# Mutational analysis of a minibinder against a uracil-DNA glycosylase-like protein

The target is a bacterial protein containing a uracil-DNA glycosylase-like domain. Its binding site comprises an N-terminal helix, neighbouring loops and a further helical segment, and mixes hydrophobic with charged side chains.

Target sequence: MKISEIFIQSLKIRDYLKKQNDFSENPIDSSLLPVPSFRITNKIKLIILGQDPTVKKENSRQKIEYTLNLDRSGALKNYISKICEQLGIDFENIYVTNVIKYFYTEPPKRTFHVLQSHLPKNLELLINEISYYPHIPIITLGLPVLQLLTDEEAQVNYYWAYNNKTRQTSGNFKFCHAEDNKLKRDFFPLPHQPSVNKGFYKNTVGEYLKFILKKIK

The binder is a 67-residue helical protein that meets this site with helices 1 and 3.

Starting sequence: SIAKILEEAMESPNPEEKLEELIEALDKKEKESDDEAAKVDIKLLKRVLKAMLKEFKIWKEEDEDEE

Modelled complex:
């Protein structure tokens, strides 16, 4: 499916949900257009899956042109570029999309039930979107994406085999199997960039990326 | 609606040309507008249309590489 077709369908889903299932706690912001998925070429070797484009700074939302701002320099591009480097995958061979491609009026961290309620329609589109790349590995960014695709009590520490007390991993890494999630695809959960430079980045990220590399070869 | 306009452009005999025409019309409308809110809306839509044009170029290049 072409990115233009994904965008048109995302806009239709947004307008439908705005009319039929909008929440006063965090309404859909129809004054902004959905954010297109990002790629440079059609030779894709990695899919990166984020949550939604609603950033904290309202003024910054109008400036987002592609998912995760990967068309411009910045902290997220640096983070994704380092992931690609460690996996031996060129940055130009990534496909980047979100579970929800349109904006809310506030970042939905306190309104997770809104994401859950809107998930069925958005998940149907997402499954169709990624079906064009059926054997390409998927990395998810952040705990909420993991929870949306599995259950709201899911924890990233299970996949990283990470002990919060010792701030270390046992190395018994896991990934989310297709049969255990709503996407019906294997995926590897990673943290969203800014808040996780402590235990995971210090002691675990390099080893987890080696685990991913072994699984995708 | 915006979705309907985009669908009609994608279903046209020459979608790339239609998208270029829409961008040119929006450029003119932006220059003629004295409403700053309308200009922001026009800029957002132009960004989406340009992203769609980039998609046609990517697909064209992939088809040529496979020949």
């Amino acid at each position: 499916m072409k990115i233009s077709e994904i965008f048109i369908q995302s806009l239709k889903i947004r307008d439908y949900l705005k009319k039929q299932n909008d929440f006063s706690e965090n309404p859909i912001d129809s004054s902004l257009l959905p954010v297109p998925s990002f790629r440079i070429t059609n030779k894709i070797k990695l899919i990166i899956l984020g949550q939604d484009p609603t950033v904290k700074k309202e003024n910054s939302r109008q400036k987002i042109e592609y998912t995760l701002n990967l068309d411009r320099s910045g902290a997220l591009k640096n983070y994704i570029s380092k992931i690609c480097e460690q996996l031996g995958i060129d940055f130009e061979n990534i496909y980047v999309t979100n579970v929800i491609k349109y904006f809310y009026t506030e970042p939905p961290k306190r309104t997770f039930h809104v994401l859950q309620s809107h998930l069925p329609k958005n998940l149907e589109l997402l499954i169709n979107e990624i079906s064009y790349y059926p054997h390409i590995p998927i990395i998810t960014l952040g705990l909420p994406v993991l929870q949306l695709l599995t259950d709201e009590e899911a924890q990233v520490n299970y996949y990283w085999a990470y002990n919060n007390k010792t701030r270390q991993t046992s190395g018994n890494f896991k990934f989310c199997h297709a049969e255990d999630n709503k996407l019906k695809r294997d995926f590897f959960p990673l943290p969203h960039q800014p808040s996780v430079n402590k235990g995971f980045y210090k002691n675990t990220v390099g080893e987890y990326l080696k685990f991913i590399l072994k699984k995708i070869k | 609606s915006i979705a309907k306009i985009l669908e009609e452009a994608m279903e046209s005999p020459n979608p790339e040309e239609k998208l270029e025409e829409l961008i040119e019309a929006l450029d003119k409308k932006e220059k003629e507008s004295d409403d700053e809110a309308a200009k922001v809306d026009i800029k957002l839509l132009k960004r989406v249309l340009k992203a769609m044009l980039k998609e046609f170029k990517i697909w064209k290049e992939e088809d040529e590489d496979e020949e």

All structures and outcomes described here are computed from models of the interface, rather than measured. Each variant is built on, and compared with, the best design so far, called the current lead.

## I58S

Binder I58, in helix 3, rests against target loop residue T41. With I58S, the binder is expected to bind less tightly. The variant cannot be placed reliably on the target, but a small polar serine plausibly sacrifices packing.

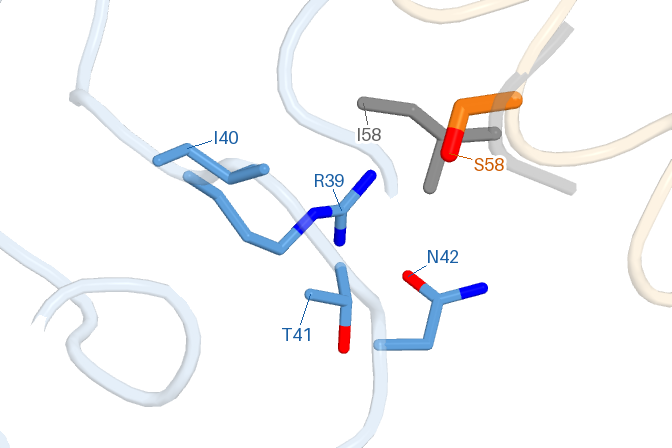
I58S beside target R39, I40, T41 and N42, with the old side chain gray, the new one orange and target residues blue. Only one of the repeated predictions is pictured each time, with dashes for its possible hydrogen bonds; the text counts only contacts that most of the models share.

## R47Y

Binder R47, in helix 3, hydrogen-bonds to the backbone of target Q62 and lies against target E65, forming a salt bridge. The main point about R47Y is that it weakens the predicted interaction. No dependable binding geometry emerges; losing the positive charge may contribute.

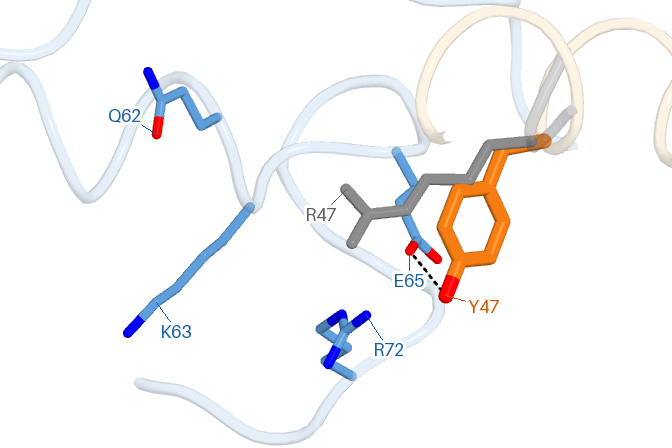
R47Y near target Q62, K63, E65 and R72.

## I58E

I58E replaces the isoleucine touching target T41 with an acid. The prediction classes it as affinity-reducing. Its contacts are uncertain, although a carboxylate probably substitutes poorly for a nonpolar surface.

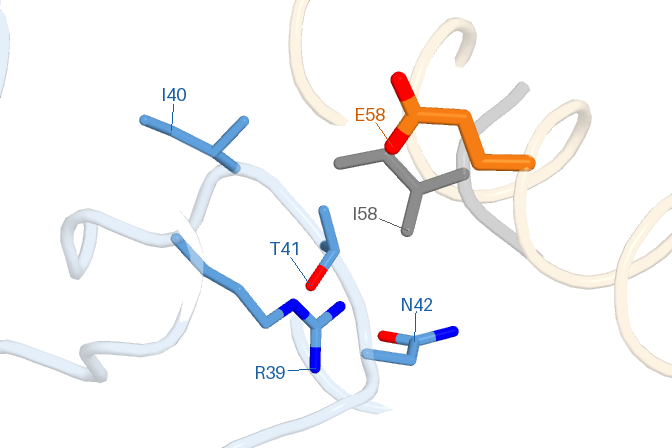
I58E beside the target loop from R39 to N42.

## R47D

R47D reverses the charge of the binder residue engaging target Q62 and E65. After this mutation, the modelled binder holds the target more loosely than the current lead does. Its placement is unresolved, but aspartate cannot donate arginine's hydrogen bond and may repel target E65.

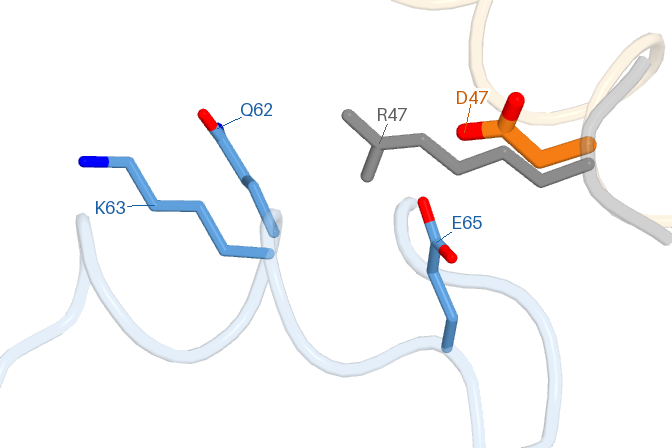
R47D with target Q62, K63 and E65.

## R47K+W59Q

This variant changes the arginine facing target Q62 and E65 together with binder W59, which lies in helix 3 against target K2, N42 and Y132. The computed verdict is that binding is down. No trustworthy complex results. Lysine keeps the charge with different hydrogen-bonding geometry, while glutamine gives up a broad aromatic face, and either could be responsible.

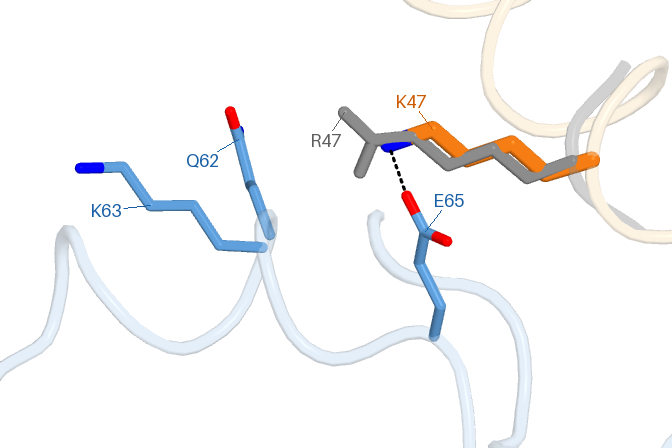
R47K with target Q62, K63 and E65.

## I58W

I58W enlarges the binder side chain that meets target T41. With tryptophan here, binding is expected to be weaker, and the new contacts cannot be assigned. Since small, acidic and bulky replacements all fare worse, the loop seems to suit isoleucine's moderate size and nonpolar character.

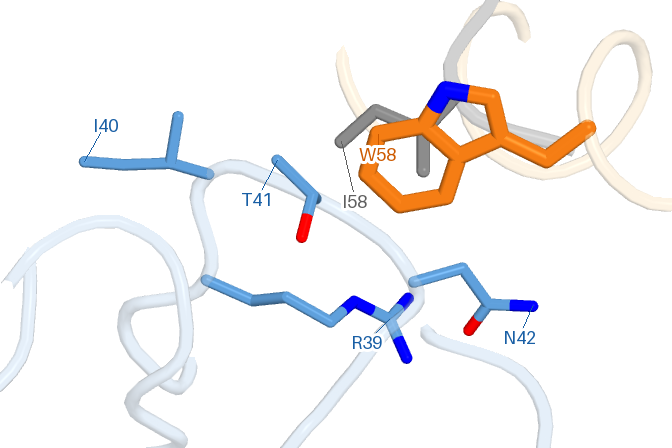
I58W beside target R39, I40, T41 and N42.

## V40T

Binder V40, in helix 3, only grazes target Q62. The finding for V40T is that it leaves the predicted interaction about the same, and it is not retained. Threonine makes the same marginal contact, so its hydroxyl probably has little to gain or disturb.

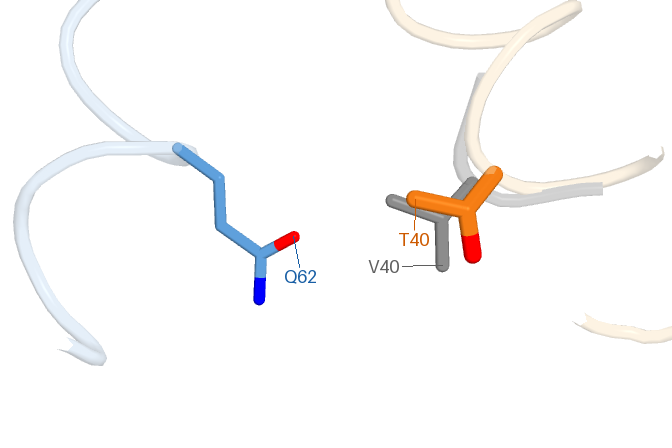
V40T next to target Q62.

## E55Q

Binder E55, in helix 3, contacts target I3 and forms a salt bridge with target R39. E55Q is computed to be affinity-reducing. The bound arrangement is uncertain, but glutamine preserves size while removing charge, which suggests that the salt bridge matters.

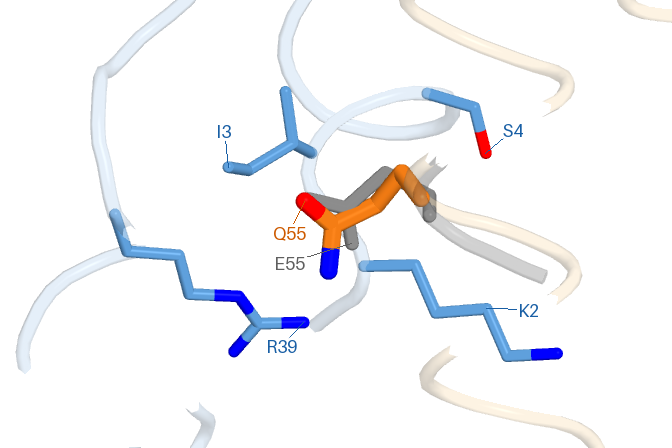
E55Q, superimposed on the earlier design's pose, with target K2, I3, S4 and R39.

## K54R

Binder K54, in helix 3, makes only glancing contact with target Y66. After K54R, the binder is predicted to hold the target more tightly than the current lead does, and the mutation is carried forward. Arginine hydrogen-bonds to the backbone of target R39, and binder A3 gains contact with target K12. The longer side chain probably reaches an acceptor that lysine misses.

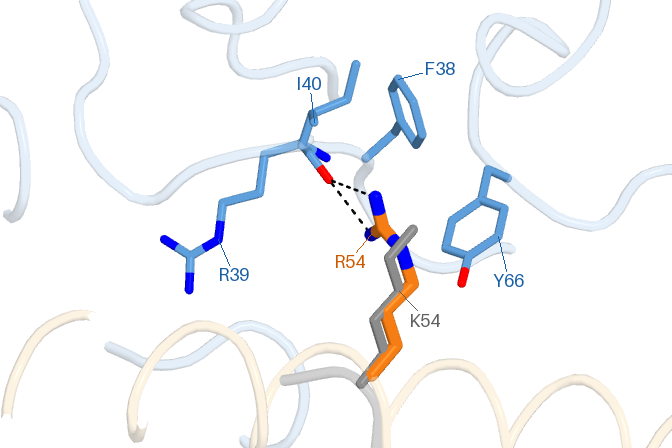
K54R among target F38, R39, I40 and Y66.

## I2V+E55D

Both mutations shorten binder side chains: I2, in helix 1, touches target L11, while E55 engages target I3 and R39. The prediction for I2V+E55D is that binding is up, and both join the current lead.

Valine still touches target L11. Aspartate keeps its predecessor's contacts, including the salt bridge, and adds a hydrogen bond to the backbone of target I3. Binder I58 and E62 also gain contacts with target I40 and K43, respectively. The shorter acid may fit better at the start of the target helix, where backbone amides are available, although neither mutation is tested alone.

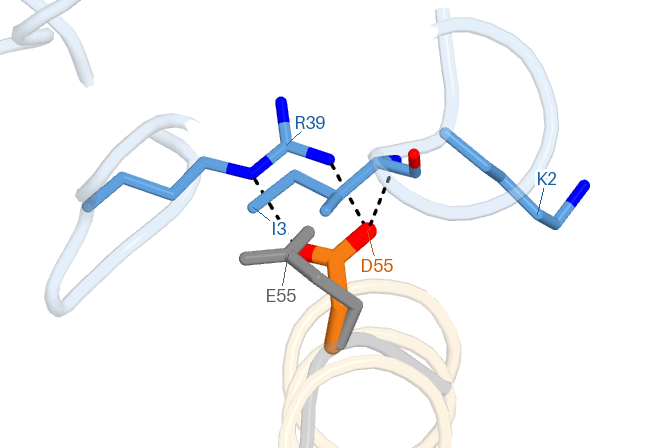
E55D with target K2, I3 and R39.

## D55M+F56Y

Binder D55 bonds to target I3 and R39, and its helix 3 neighbour F56 lies against target K2. With D55M+F56Y, the binder is expected to bind far less tightly. It has no reliable position on the target. Methionine can form neither of aspartate's polar interactions, a reading consistent with E55Q, but the added tyrosine hydroxyl may also contribute.

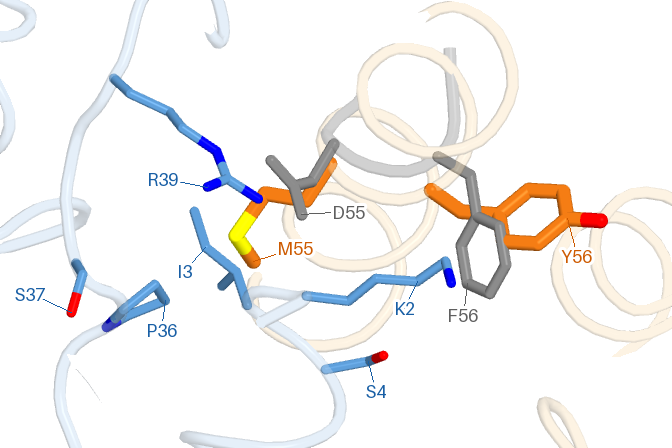
D55M+F56Y, superimposed on the earlier design's pose, with target K2, I3, S4, P36, S37 and R39.

## E62A

Binder E62, late in helix 3, contacts target N42 and K43. The main point about E62A is that it strengthens the modelled interaction, so it is kept. Alanine only brushes target N42, and the contacts do not explain the gain. Its high helix propensity is one possible cause.

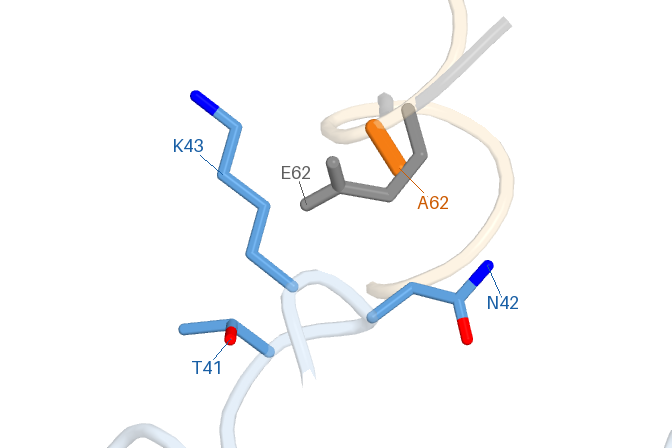
E62A beside target T41, N42 and K43.

## E7R

Binder E7, in helix 1, forms a salt bridge with target K12. The charge reversal E7R is predicted to be affinity-enhancing and enters the current lead. Arginine pairs instead with target E5 and lies against target I8, while binder L6 gains contact with target S4. These interactions apparently outweigh having the like charge of target K12 nearby.

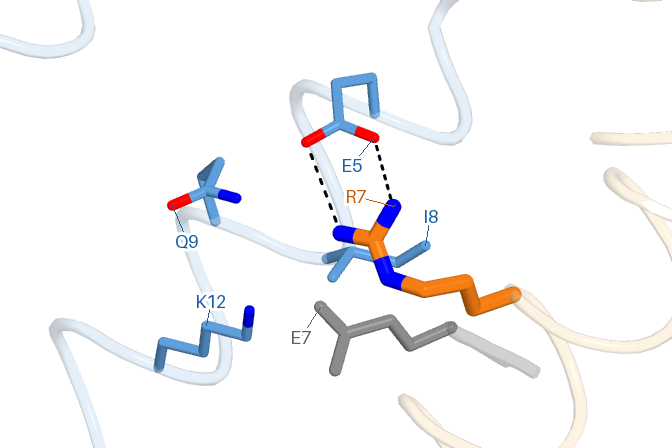
E7R with target E5, I8, Q9 and K12.

## A3I+R47K

Binder A3, in helix 1, scarcely reaches target I8 and L11. Binder R47 still bonds to the target Q62 backbone and touches target E65, now without a salt bridge. After A3I+R47K, the modelled binder holds on about as tightly as the current lead, which stays unchanged.

Isoleucine meets target L11 and K12, and lysine reproduces arginine's contacts, but binder L6 loses target S4. Small gains and losses may cancel. The tolerance of lysine here hints that W59Q caused the earlier loss, though the backgrounds differ.

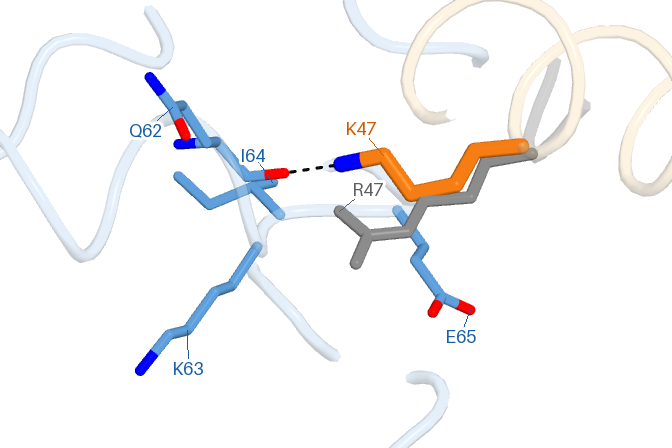
R47K with target Q62, K63, I64 and E65.

## V2Y+V40E

Binder V2 sits against target L11 and L33, while binder V40 lightly touches target Q62. The computed verdict on V2Y+V40E is that binding is sharply down. Tyrosine retains only target L33, glutamate makes no stable contact, and binder L44 shifts from target Q62 to L33. The ring may be too large for this hydrophobic patch, but its effect cannot be separated from that of the new charge.

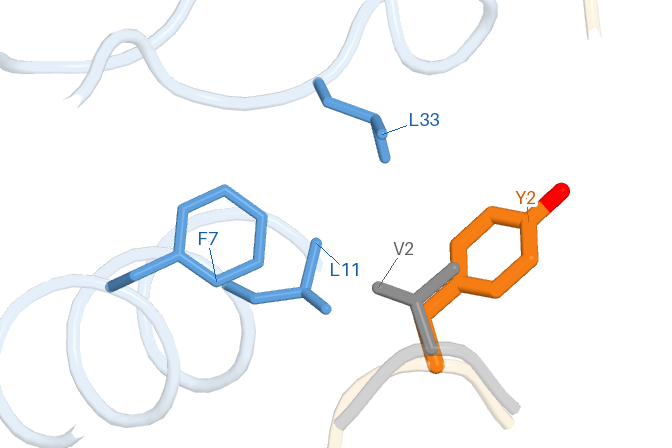
V2Y with target F7, L11 and L33.

## A51M

Binder A51, in helix 3, nestles against target P36 and Y66. With A51M, the binder is expected to bind much less tightly, and the mutation is dropped. Methionine keeps both contacts and reaches target E65, while binder L6 loses target S4. The larger side chain probably crowds a closely fitted spot, disturbing packing elsewhere.

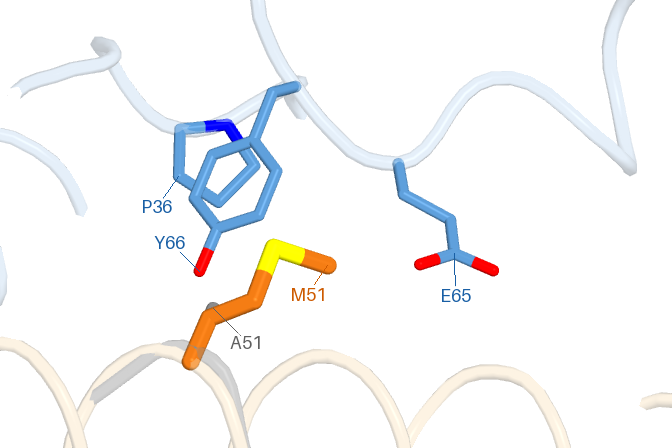
A51M among target P36, E65 and Y66.

## The final design and what the target favours

The best design carries I2V+E7R+K54R+E55D+E62A. Its interface is modelled with confidence, and it is predicted to bind far better than the starting design.

Final sequence: SVAKILREAMESPNPEEKLEELIEALDKKEKESDDEAAKVDIKLLKRVLKAMLRDFKIWKEADEDEE

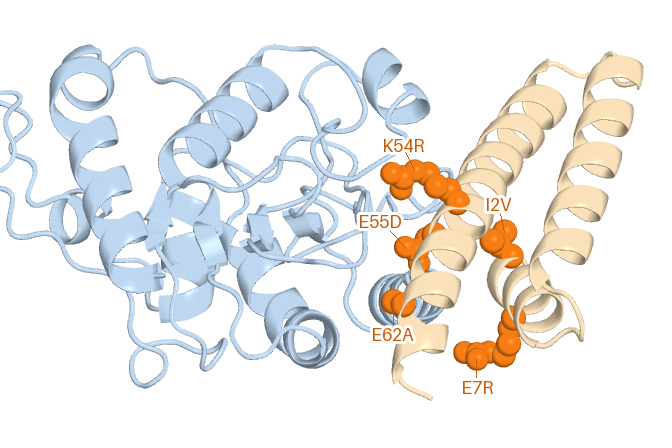
The whole final complex, with the target pale blue, the binder pale orange and side chains that differ from the start as orange spheres.

The predictions favour a hydrophobic centre in which binder V2, L6, V48 and M52 together cover target F7, I8, L11 and L33, with a small residue at binder position 51. Around it, they favour well-placed charged groups on the binder: aspartate at 55 for target R39 and the I3 backbone, arginine at 54 for the target R39 backbone, and arginine at 7 for target E5. Binder position 47 suits arginine, or possibly lysine, facing target Q62 and E65. Toward the end of helix 3, isoleucine at 58 and alanine at 62 are preferred, while binder F56 and W59 cover target K2, although neither aromatic residue is tested alone.

The predictions argue against removing the binder's acid at 55 or its positive charge at 47, replacing its I58 with a small polar, acidic or bulky residue, and enlarging its A51. Less certainly, they also disfavour a large aromatic side chain at binder position 2.